User: My target is an SseB N-terminal domain-containing protein from Vagococcus, and my starting design is a 64-residue minibinder.

Target: MLFKSLKEKSNTSNPTEILAYLKEQSIQDYNGYLLFNLDHKEETFFKNLSFLADESTWTKEDLDGQVLIAQTIDNDYLFATESSVTIIPYSFNKQDSEIFDLPIWDFLIAFEENTLKTSILALN

Starting binder: PTEAELEAFFEELRALVYATMEMVEIYASGENRAKTQKYLRRVNDTFRQMAVVDEALRVIRANQ

Predicted complex (target, then binder):
Amino acid sequence: MLFKSLKEKSNTSNPTEILAYLKEQSIQDYNGYLLFNLDHKEETFFKNLSFLADESTWTKEDLDGQVLIAQTIDNDYLFATESSVTIIPYSFNKQDSEIFDLPIWDFLIAFEENTLKTSILALN
Amino acid sequence: PTEAELEAFFEELRALVYATMEMVEIYASGENRAKTQKYLRRVNDTFRQMAVVDEALRVIRANQ
């Protein structure tokens, strides 16, 4: 299992360090579904959000302290802290989103093992 | 927002519609009703977003 091994070797829960570690290991995606090559995607996400913002969408302030760690081929966005992962679908709506109180590696392991309870992400 | 920024976003949404329609076709042909409905809803949402961006572009271009 890929993410179990990476969790042991990286010894970090920090989103930025995890992304740097994935890049060092030349891991750009998981099964072509979770994409980790996120150059400028976070900036683009917030710009696009600003064009569509209303009472139902996330705000930049809501996402303070969160880091974009992955995008899916369905244009879902995964934002994370050291202790949480939030899945935001391309609608940008809070009510369509899912929040998991899991560190990033544990979230990714749950996805890899098909134990993650999500209606947004495609099953592995 | 600049015209170039909105044009880039519109093209992103256009590409997403085509990719999402392909997913609809894949799941419909595989008789996966739940996934077909999921991707049809995403197509619909993306068209709605395109309409918002298109109106913003129309306004900017009219003021030039």
């Amino acid at each position: 299992m890929l993410f179990k091994s990476l969790k042991e070797k990286s010894n970090t829960s920090n989103p930025t360090e995890i992304l740097a570690y994935l890049k060092e290991q030349s891991i750009q995606d998981y099964n072509g579904y979770l994409l980790f090559n996120l150059d400028h995607k976070e900036e683009t996400f917030f710009k696009n959000l600003s064009f569509l913002a209303d009472e139902s969408t996330w705000t930049k302030e809501d996402l303070d302290g969160q880091v974009l760690i992955a995008q899916t081929i369905d244009n879902d966005y995964l934002f994370a802290t050291e202790s949480s992962v939030t899945i935001i679908p391309y609608s940008f709506n809070k009510q369509d989103s899912e929040i998991f109180d899991l560190p990033i590696w544990d979230f990714l392991i749950a996805f890899e093992e098909n134990t993650l309870k999500t209606s947004i992400l495609a099953l592995n | 927002p600049t015209e170039a920024e909105l044009e880039a976003f519109f093209e992103e949404l256009r590409a997403l519609v085509y990719a999402t329609m392909e997913m609809v076709e894949i799941y419909a042909s595989g008789e996966n009703r739940a996934k077909t409905q999921k991707y049809l809803r995403r197509v619909n949402d993306t068209f709605r977003q395109m309409a918002v961006v298109d109106e913003a572009l129309r306004v900017i271009r009219a003021n030039q």

How does the binder sit?

Reply: It lays two helices against the target. At the start of the chain, binder Pro1, Leu6 and Phe9 gather around target Phe51, while binder Glu5 pairs with target Lys47. The second helix runs from target Ile120 past Asp74, Asp76 and Tyr90 to Leu52. All structures and binding effects here are computed, with no experimental test.

User: The first trial combines Lys35Met and Arg42Leu. Binder Lys35 grazes target Ala122 and Leu123; binder Arg42 hydrogen-bonds to target Asp74's backbone and pairs with Asp76. Claim: this variant beats the starting design. Agree or disagree?

Reply: Disagree; predicted binding is about equal, so the start remains the incumbent, the best design so far. The methionine rests on target Ala122, while the leucine only brushes Asp74 and Tyr90. New packing may offset the lost polar contacts.

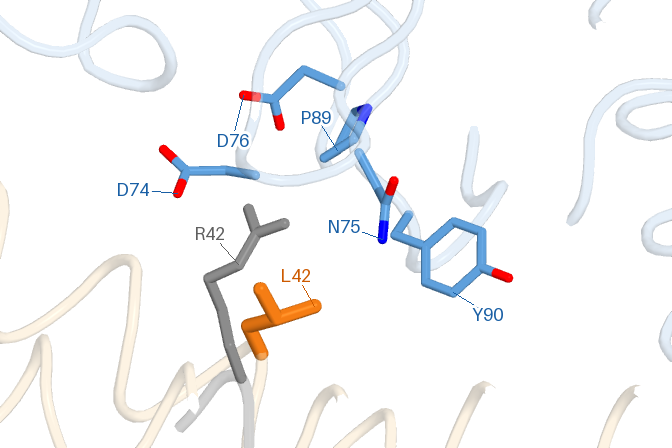
Arg42Leu near target Asp74, Asp76 and Tyr90, with the old side chain gray, the new one orange and target residues blue. Only one of the repeated predictions is pictured each time, with dashes for its possible hydrogen bonds; the description keeps to bonds found in a majority of the models.

User: Binder Lys38 hydrogen-bonds to the backbone of target Ile120. Label Lys38Arg as gain, loss or neutral.

Reply: Neutral in the prediction, so it is not kept. Arginine bonds to the backbones of target Ser119 and Ile120 and touches Ala122, but these extra contacts bring no evident benefit.

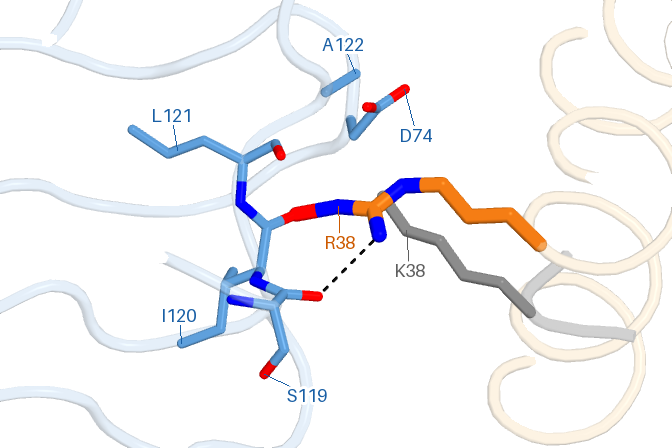
Lys38Arg beside target Ser119, Ile120 and Ala122.

User: Binder Phe9 lies against target Asn48, Phe51 and Leu52; binder Gln49 touches target Leu52 and bonds to Tyr90's backbone. I'm considering ordering Phe9Tyr with Gln49Lys. Better or worse?

Reply: Better; predicted binding improves, and both substitutions carry forward. Those contacts persist, and the lysine also leans on target Tyr90. Binder Asp45 and Arg48 now engage target Ser91, while binder Lys38 moves from target Ile120 to Asp74. The second helix may be better seated, though neither substitution can be credited alone.

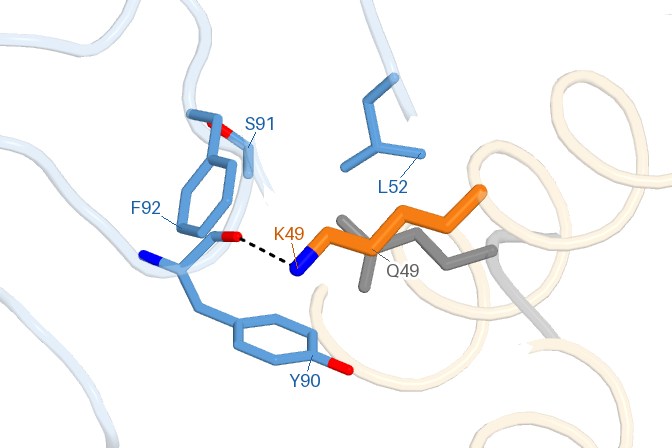
Gln49Lys beside target Leu52, Tyr90 and Ser91.

User: Binder Tyr9 now covers target Asn48, Phe51 and Leu52, and binder Lys49 meets target Leu52 and Tyr90. How's binding affected by Tyr9Met with Lys49Ile?

Reply: Negatively, the prediction says, and no reliable pose emerges. Losing the aromatic ring, the lysine's hydrogen bond or both could be responsible.

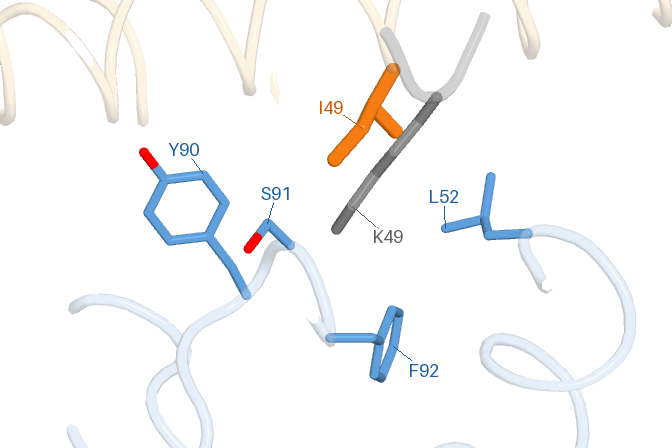
Lys49Ile near target Leu52, Tyr90 and Phe92.

User: Is Tyr9Asn with Arg42Trp likely to hurt? Binder Tyr9 covers the target's Phe51 patch, and binder Arg42 contacts target Tyr90 and Asp74's backbone.

Reply: Yes, it is predicted to hurt badly, leaving the binder's placement uncertain. Asparagine may cover the hydrophobic patch poorly, and tryptophan may be too bulky for its site.

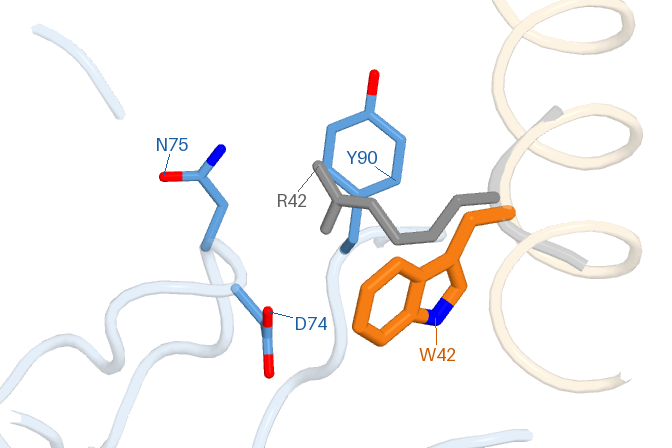
Arg42Trp overlaid on the incumbent's pose, near target Asp74, Asn75 and Tyr90.

User: Binder Lys38 rests against target Asp74 in a salt bridge. Claim: Lys38Leu binds better than the incumbent. Agree or disagree?

Reply: Disagree; modelled binding is far worse, with no dependable pose. Leucine cannot pair with a carboxylate, which probably explains the loss.

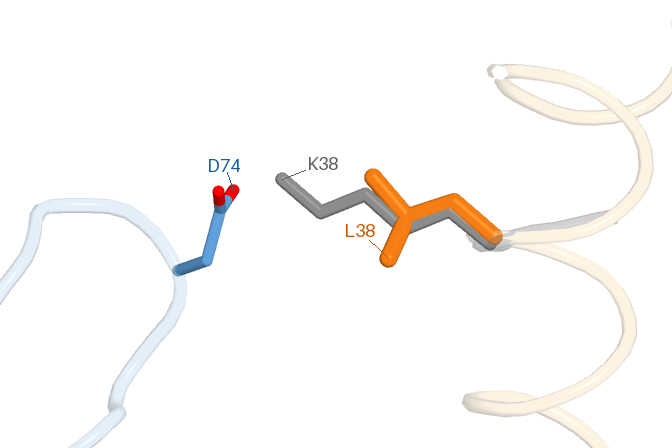
Lys38Leu overlaid on the incumbent's pose, beside target Asp74.

User: Binder Thr46 hydrogen-bonds to target Tyr90. Is Thr46Ala a gain, a loss or neutral?

Reply: A large predicted loss, and the complex is no longer well defined. Alanine has no hydroxyl, suggesting that this hydrogen bond is an important anchor.

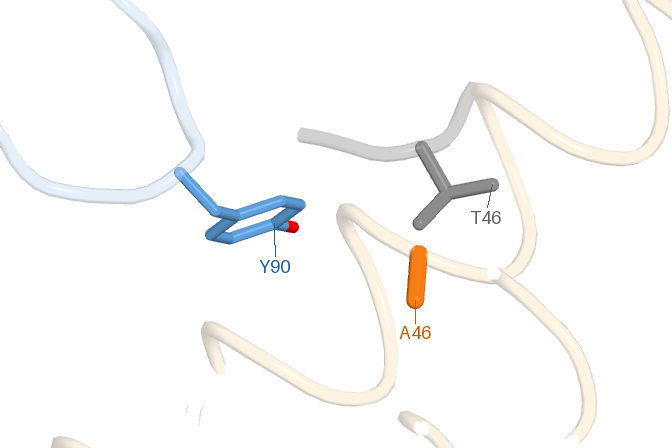
Thr46Ala beside target Tyr90.

User: Binder Glu5 forms a salt bridge with target Lys47 and touches Phe51. If I order Glu5Gln, should I expect better or worse binding?

Reply: Worse; computed binding drops. Glutamine still touches target Phe51 but loses the salt bridge. Since the side chains are similar in size, charge is the likely difference.

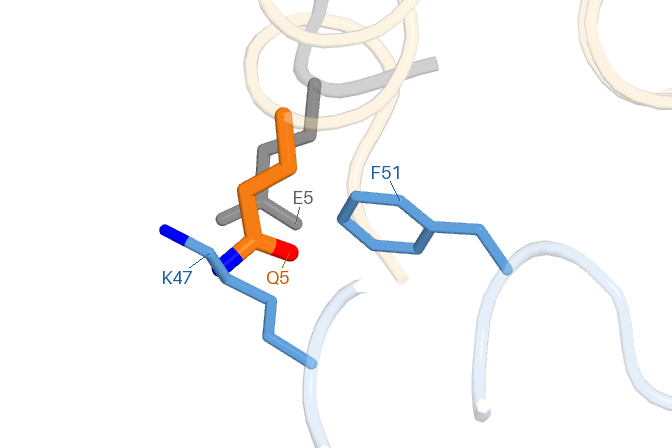
Glu5Gln beside target Lys47 and Phe51.

User: How's binding affected by Glu5Ile with Arg48Asn? Binder Glu5 meets target Lys47 and Phe51; binder Arg48 pairs with target Asp54 and bonds to Ser91's backbone.

Reply: Very negatively in the prediction, which yields no trustworthy arrangement. Removing a salt bridge from each helix is a plausible cause, though their shares cannot be separated.

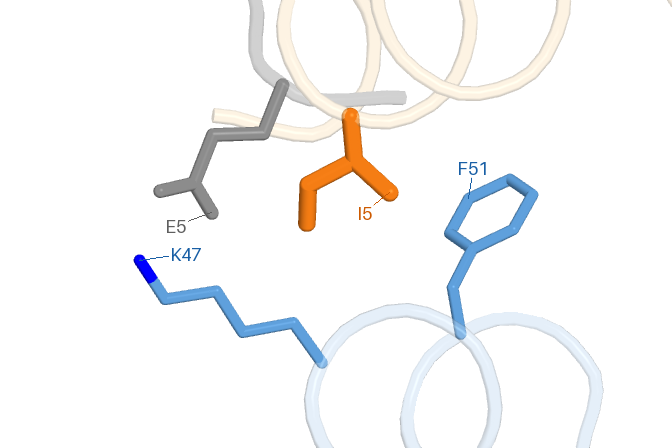
Glu5Ile beside target Lys47 and Phe51.

User: Is Lys38Met likely to hurt, at the binder lysine that pairs with target Asp74?

Reply: Yes, expected binding falls steeply, and the pose is unresolved. Methionine is long and flexible like lysine but uncharged, so shape alone seems insufficient.

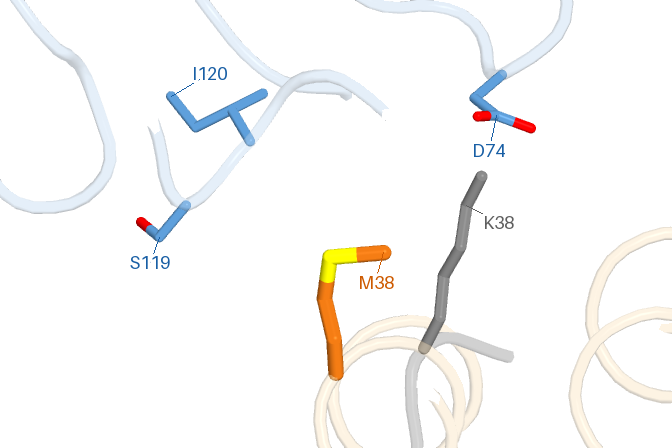
Lys38Met near target Asp74, Ser119 and Ile120.

User: Binder Gly30 has no lasting target contact, while binder Arg42 meets target Asp74 and Tyr90. Claim: Gly30Leu with Arg42Tyr beats the incumbent. Agree or disagree?

Reply: Disagree; it is predicted to bind far worse, without a clear docking position. Tyrosine may fit poorly, and replacing glycine could also disturb the binder's fold.

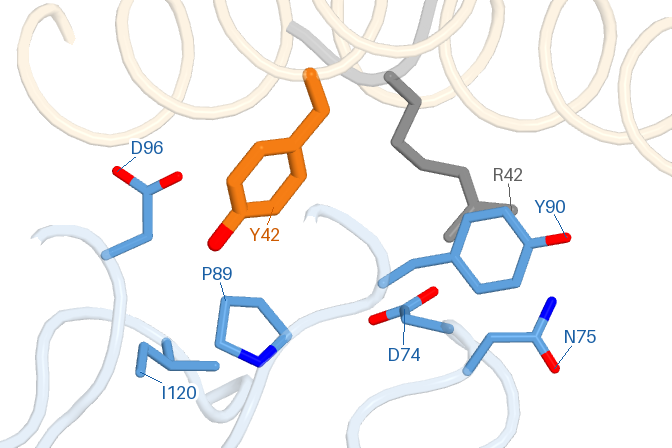
Arg42Tyr near target Asp74, Tyr90 and Asp96.

User: Label Thr46Ser, at the binder threonine bonded to target Tyr90, as gain, loss or neutral.

Reply: A large predicted gain, giving a new incumbent. Serine keeps the hydrogen bond. Binder Arg42 now presses against target Asp74 and binder Lys49 against target Phe92, while binder Lys38 loses its packing but retains its salt bridge. Shedding threonine's methyl group may let the helix settle more snugly.

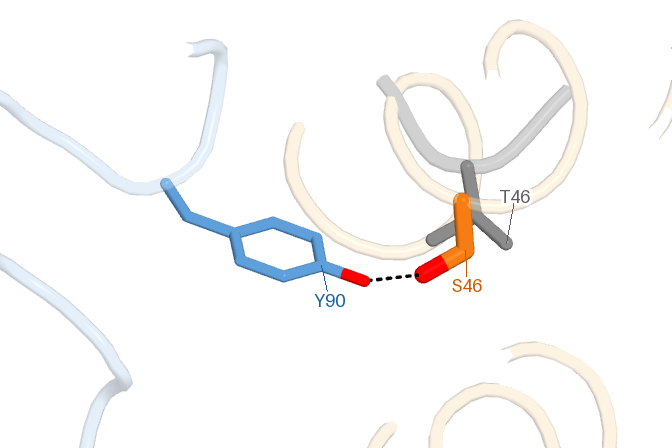
Thr46Ser beside target Tyr90.

User: Binder Lys38 pairs with target Asp74, and binder Lys49 spans target Leu52, Tyr90 and Phe92. I'm weighing an order of Lys38His with Lys49Val. Better or worse?

Reply: Much worse, by prediction, with no settled pose. Histidine is mostly uncharged, and valine lacks lysine's reach and amino group; either could weaken the interface.

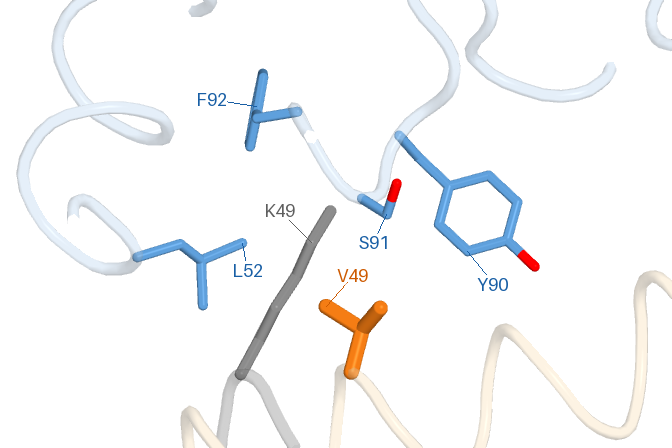
Lys49Val near target Leu52, Tyr90 and Phe92.

User: Binder Arg42 contacts target Asp74 and Tyr90, and binder Ser46 bonds to that same tyrosine. How's binding affected by Arg42Glu with Ser46Ile?

Reply: Very negatively in the model, which cannot place the binder reliably. Glutamate may be repelled by the target's aspartates, while isoleucine trades the hydroxyl for bulk.

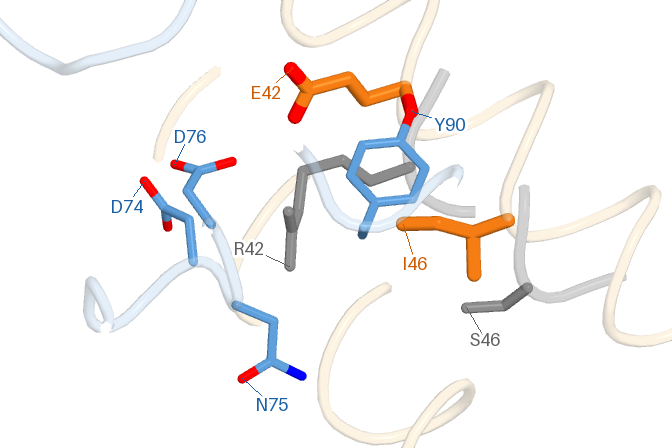
Arg42Glu and Ser46Ile near target Asp74, Asp76 and Tyr90.

User: In this incumbent, binder Lys38 makes only its salt bridge to target Asp74. Is Lys38Arg likely to hurt?

Reply: No, it is predicted to help, and it joins the incumbent. Arginine keeps the salt bridge and bonds to target Ile120's backbone, its broad charged tip apparently serving both. The same substitution is neutral in the starting design, so its value seems to depend on the intervening changes.

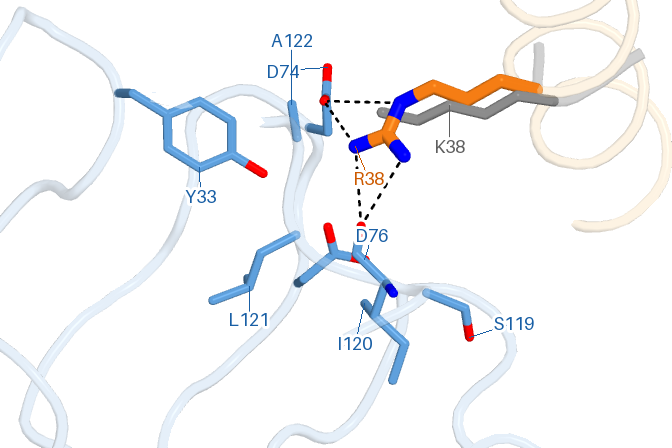
Lys38Arg near target Asp74, Asp76 and Ile120.

User: Binder Arg42 contacts target Asp74 and Tyr90 and pairs with Asp76; binder Phe47 has no consistent target contact. Claim: Arg42Tyr with Phe47Leu is an improvement. Agree or disagree?

Reply: Disagree; computed binding is far worse and the pose doubtful. Lost arginine contacts may be responsible, though Phe47Leu could alter the binder's internal packing.

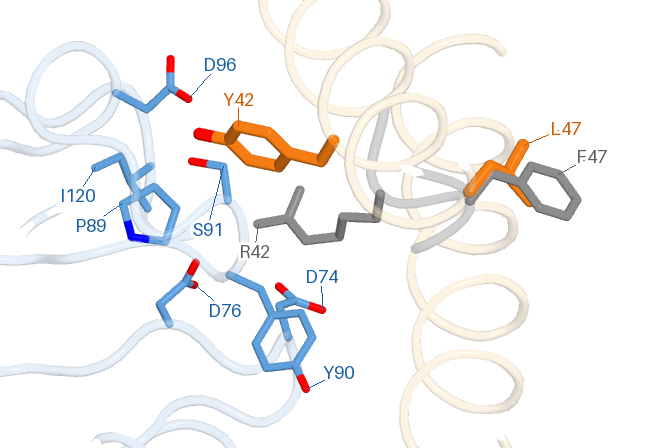
Arg42Tyr and Phe47Leu with target Asp74, Asp76 and Tyr90.

User: And Arg42Tyr alone, at those same contacts with target Asp74, Asp76 and Tyr90: gain, loss or neutral?

Reply: A large predicted loss, again without a credible pose, so this substitution is enough by itself. Leucine here is tolerated alongside Lys35Met in the starting design, so the rigid ring may matter as well as the lost charge.

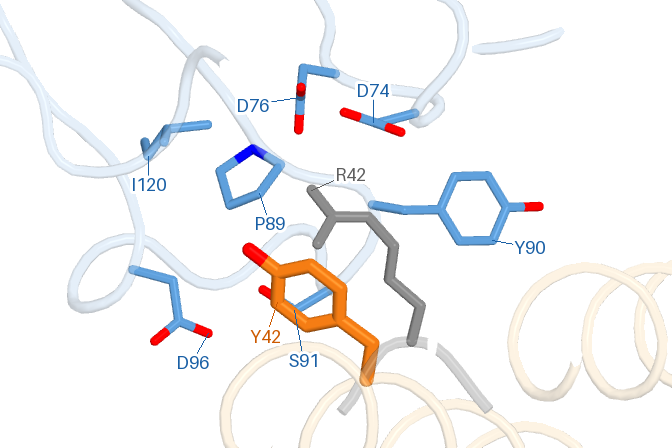
Arg42Tyr near target Asp74, Asp76 and Tyr90.

User: Binder Lys35 now makes no persistent target contact. If I order Lys35Met, is it better or worse?

Reply: Neither; predicted binding is about the same, and the incumbent stays. Methionine does not engage the target either, which probably explains the result.

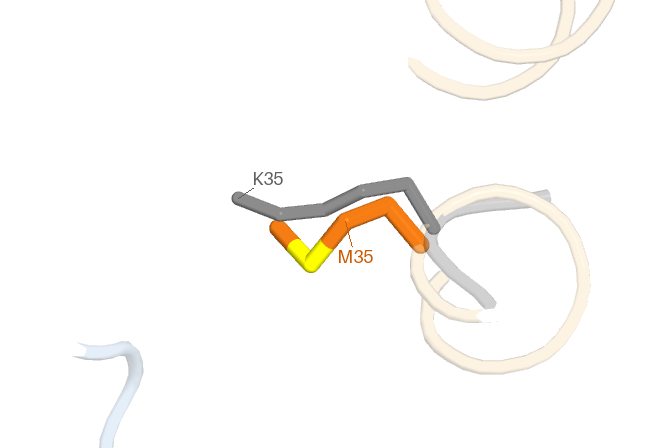
Lys35Met, with no target residue near enough to draw.

User: Binder Tyr39 touches and hydrogen-bonds to target Asp74, and binder Arg48 bonds to target Ser91's backbone. How's binding affected by Tyr39Phe with Arg48Leu?

Reply: Very negatively, according to the prediction, with no convincing placement. Both substitutions remove hydrogen-bonding groups, and either or both may account for the drop.

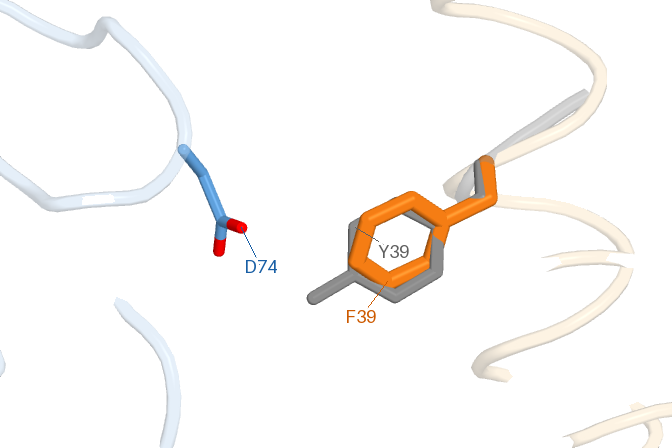
Tyr39Phe overlaid on the incumbent's pose, beside target Asp74.

User: Which design is best overall, and what does this target want?

Reply: The best carries Phe9Tyr, Lys38Arg, Thr46Ser and Gln49Lys. It is predicted to bind far better than the start, with a confidently modelled interface.

Final binder: PTEAELEAYFEELRALVYATMEMVEIYASGENRAKTQRYLRRVNDSFRKMAVVDEALRVIRANQ

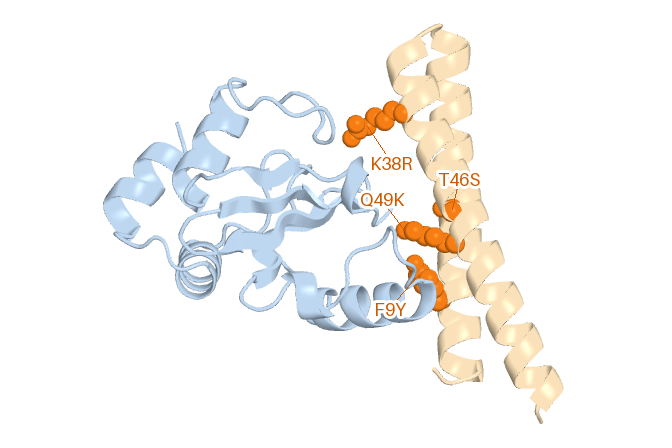
The final complex, with the target pale blue, the binder pale orange and side chains that differ from the start as orange spheres.

On the binder's first helix, the predictions favor a negative charge at position 5 for target Lys47 and, less certainly, an aromatic ring at 9 against target Phe51.

On the second helix, they favor arginines at 38 and 42 facing the target's acidic Asp74 and Asp76, and a small hydroxyl side chain, serine, at 46 for target Tyr90. Paired substitutions also suggest keeping binder Tyr39 for target Asp74, binder Arg48 for target Ser91, and the long binder Lys49 across target Leu52, Tyr90 and Phe92. Binder position 35 accepts lysine or methionine.

The predictions argue against neutralizing binder position 5 or 38, placing an aromatic ring at 42, or removing the hydroxyl at 46.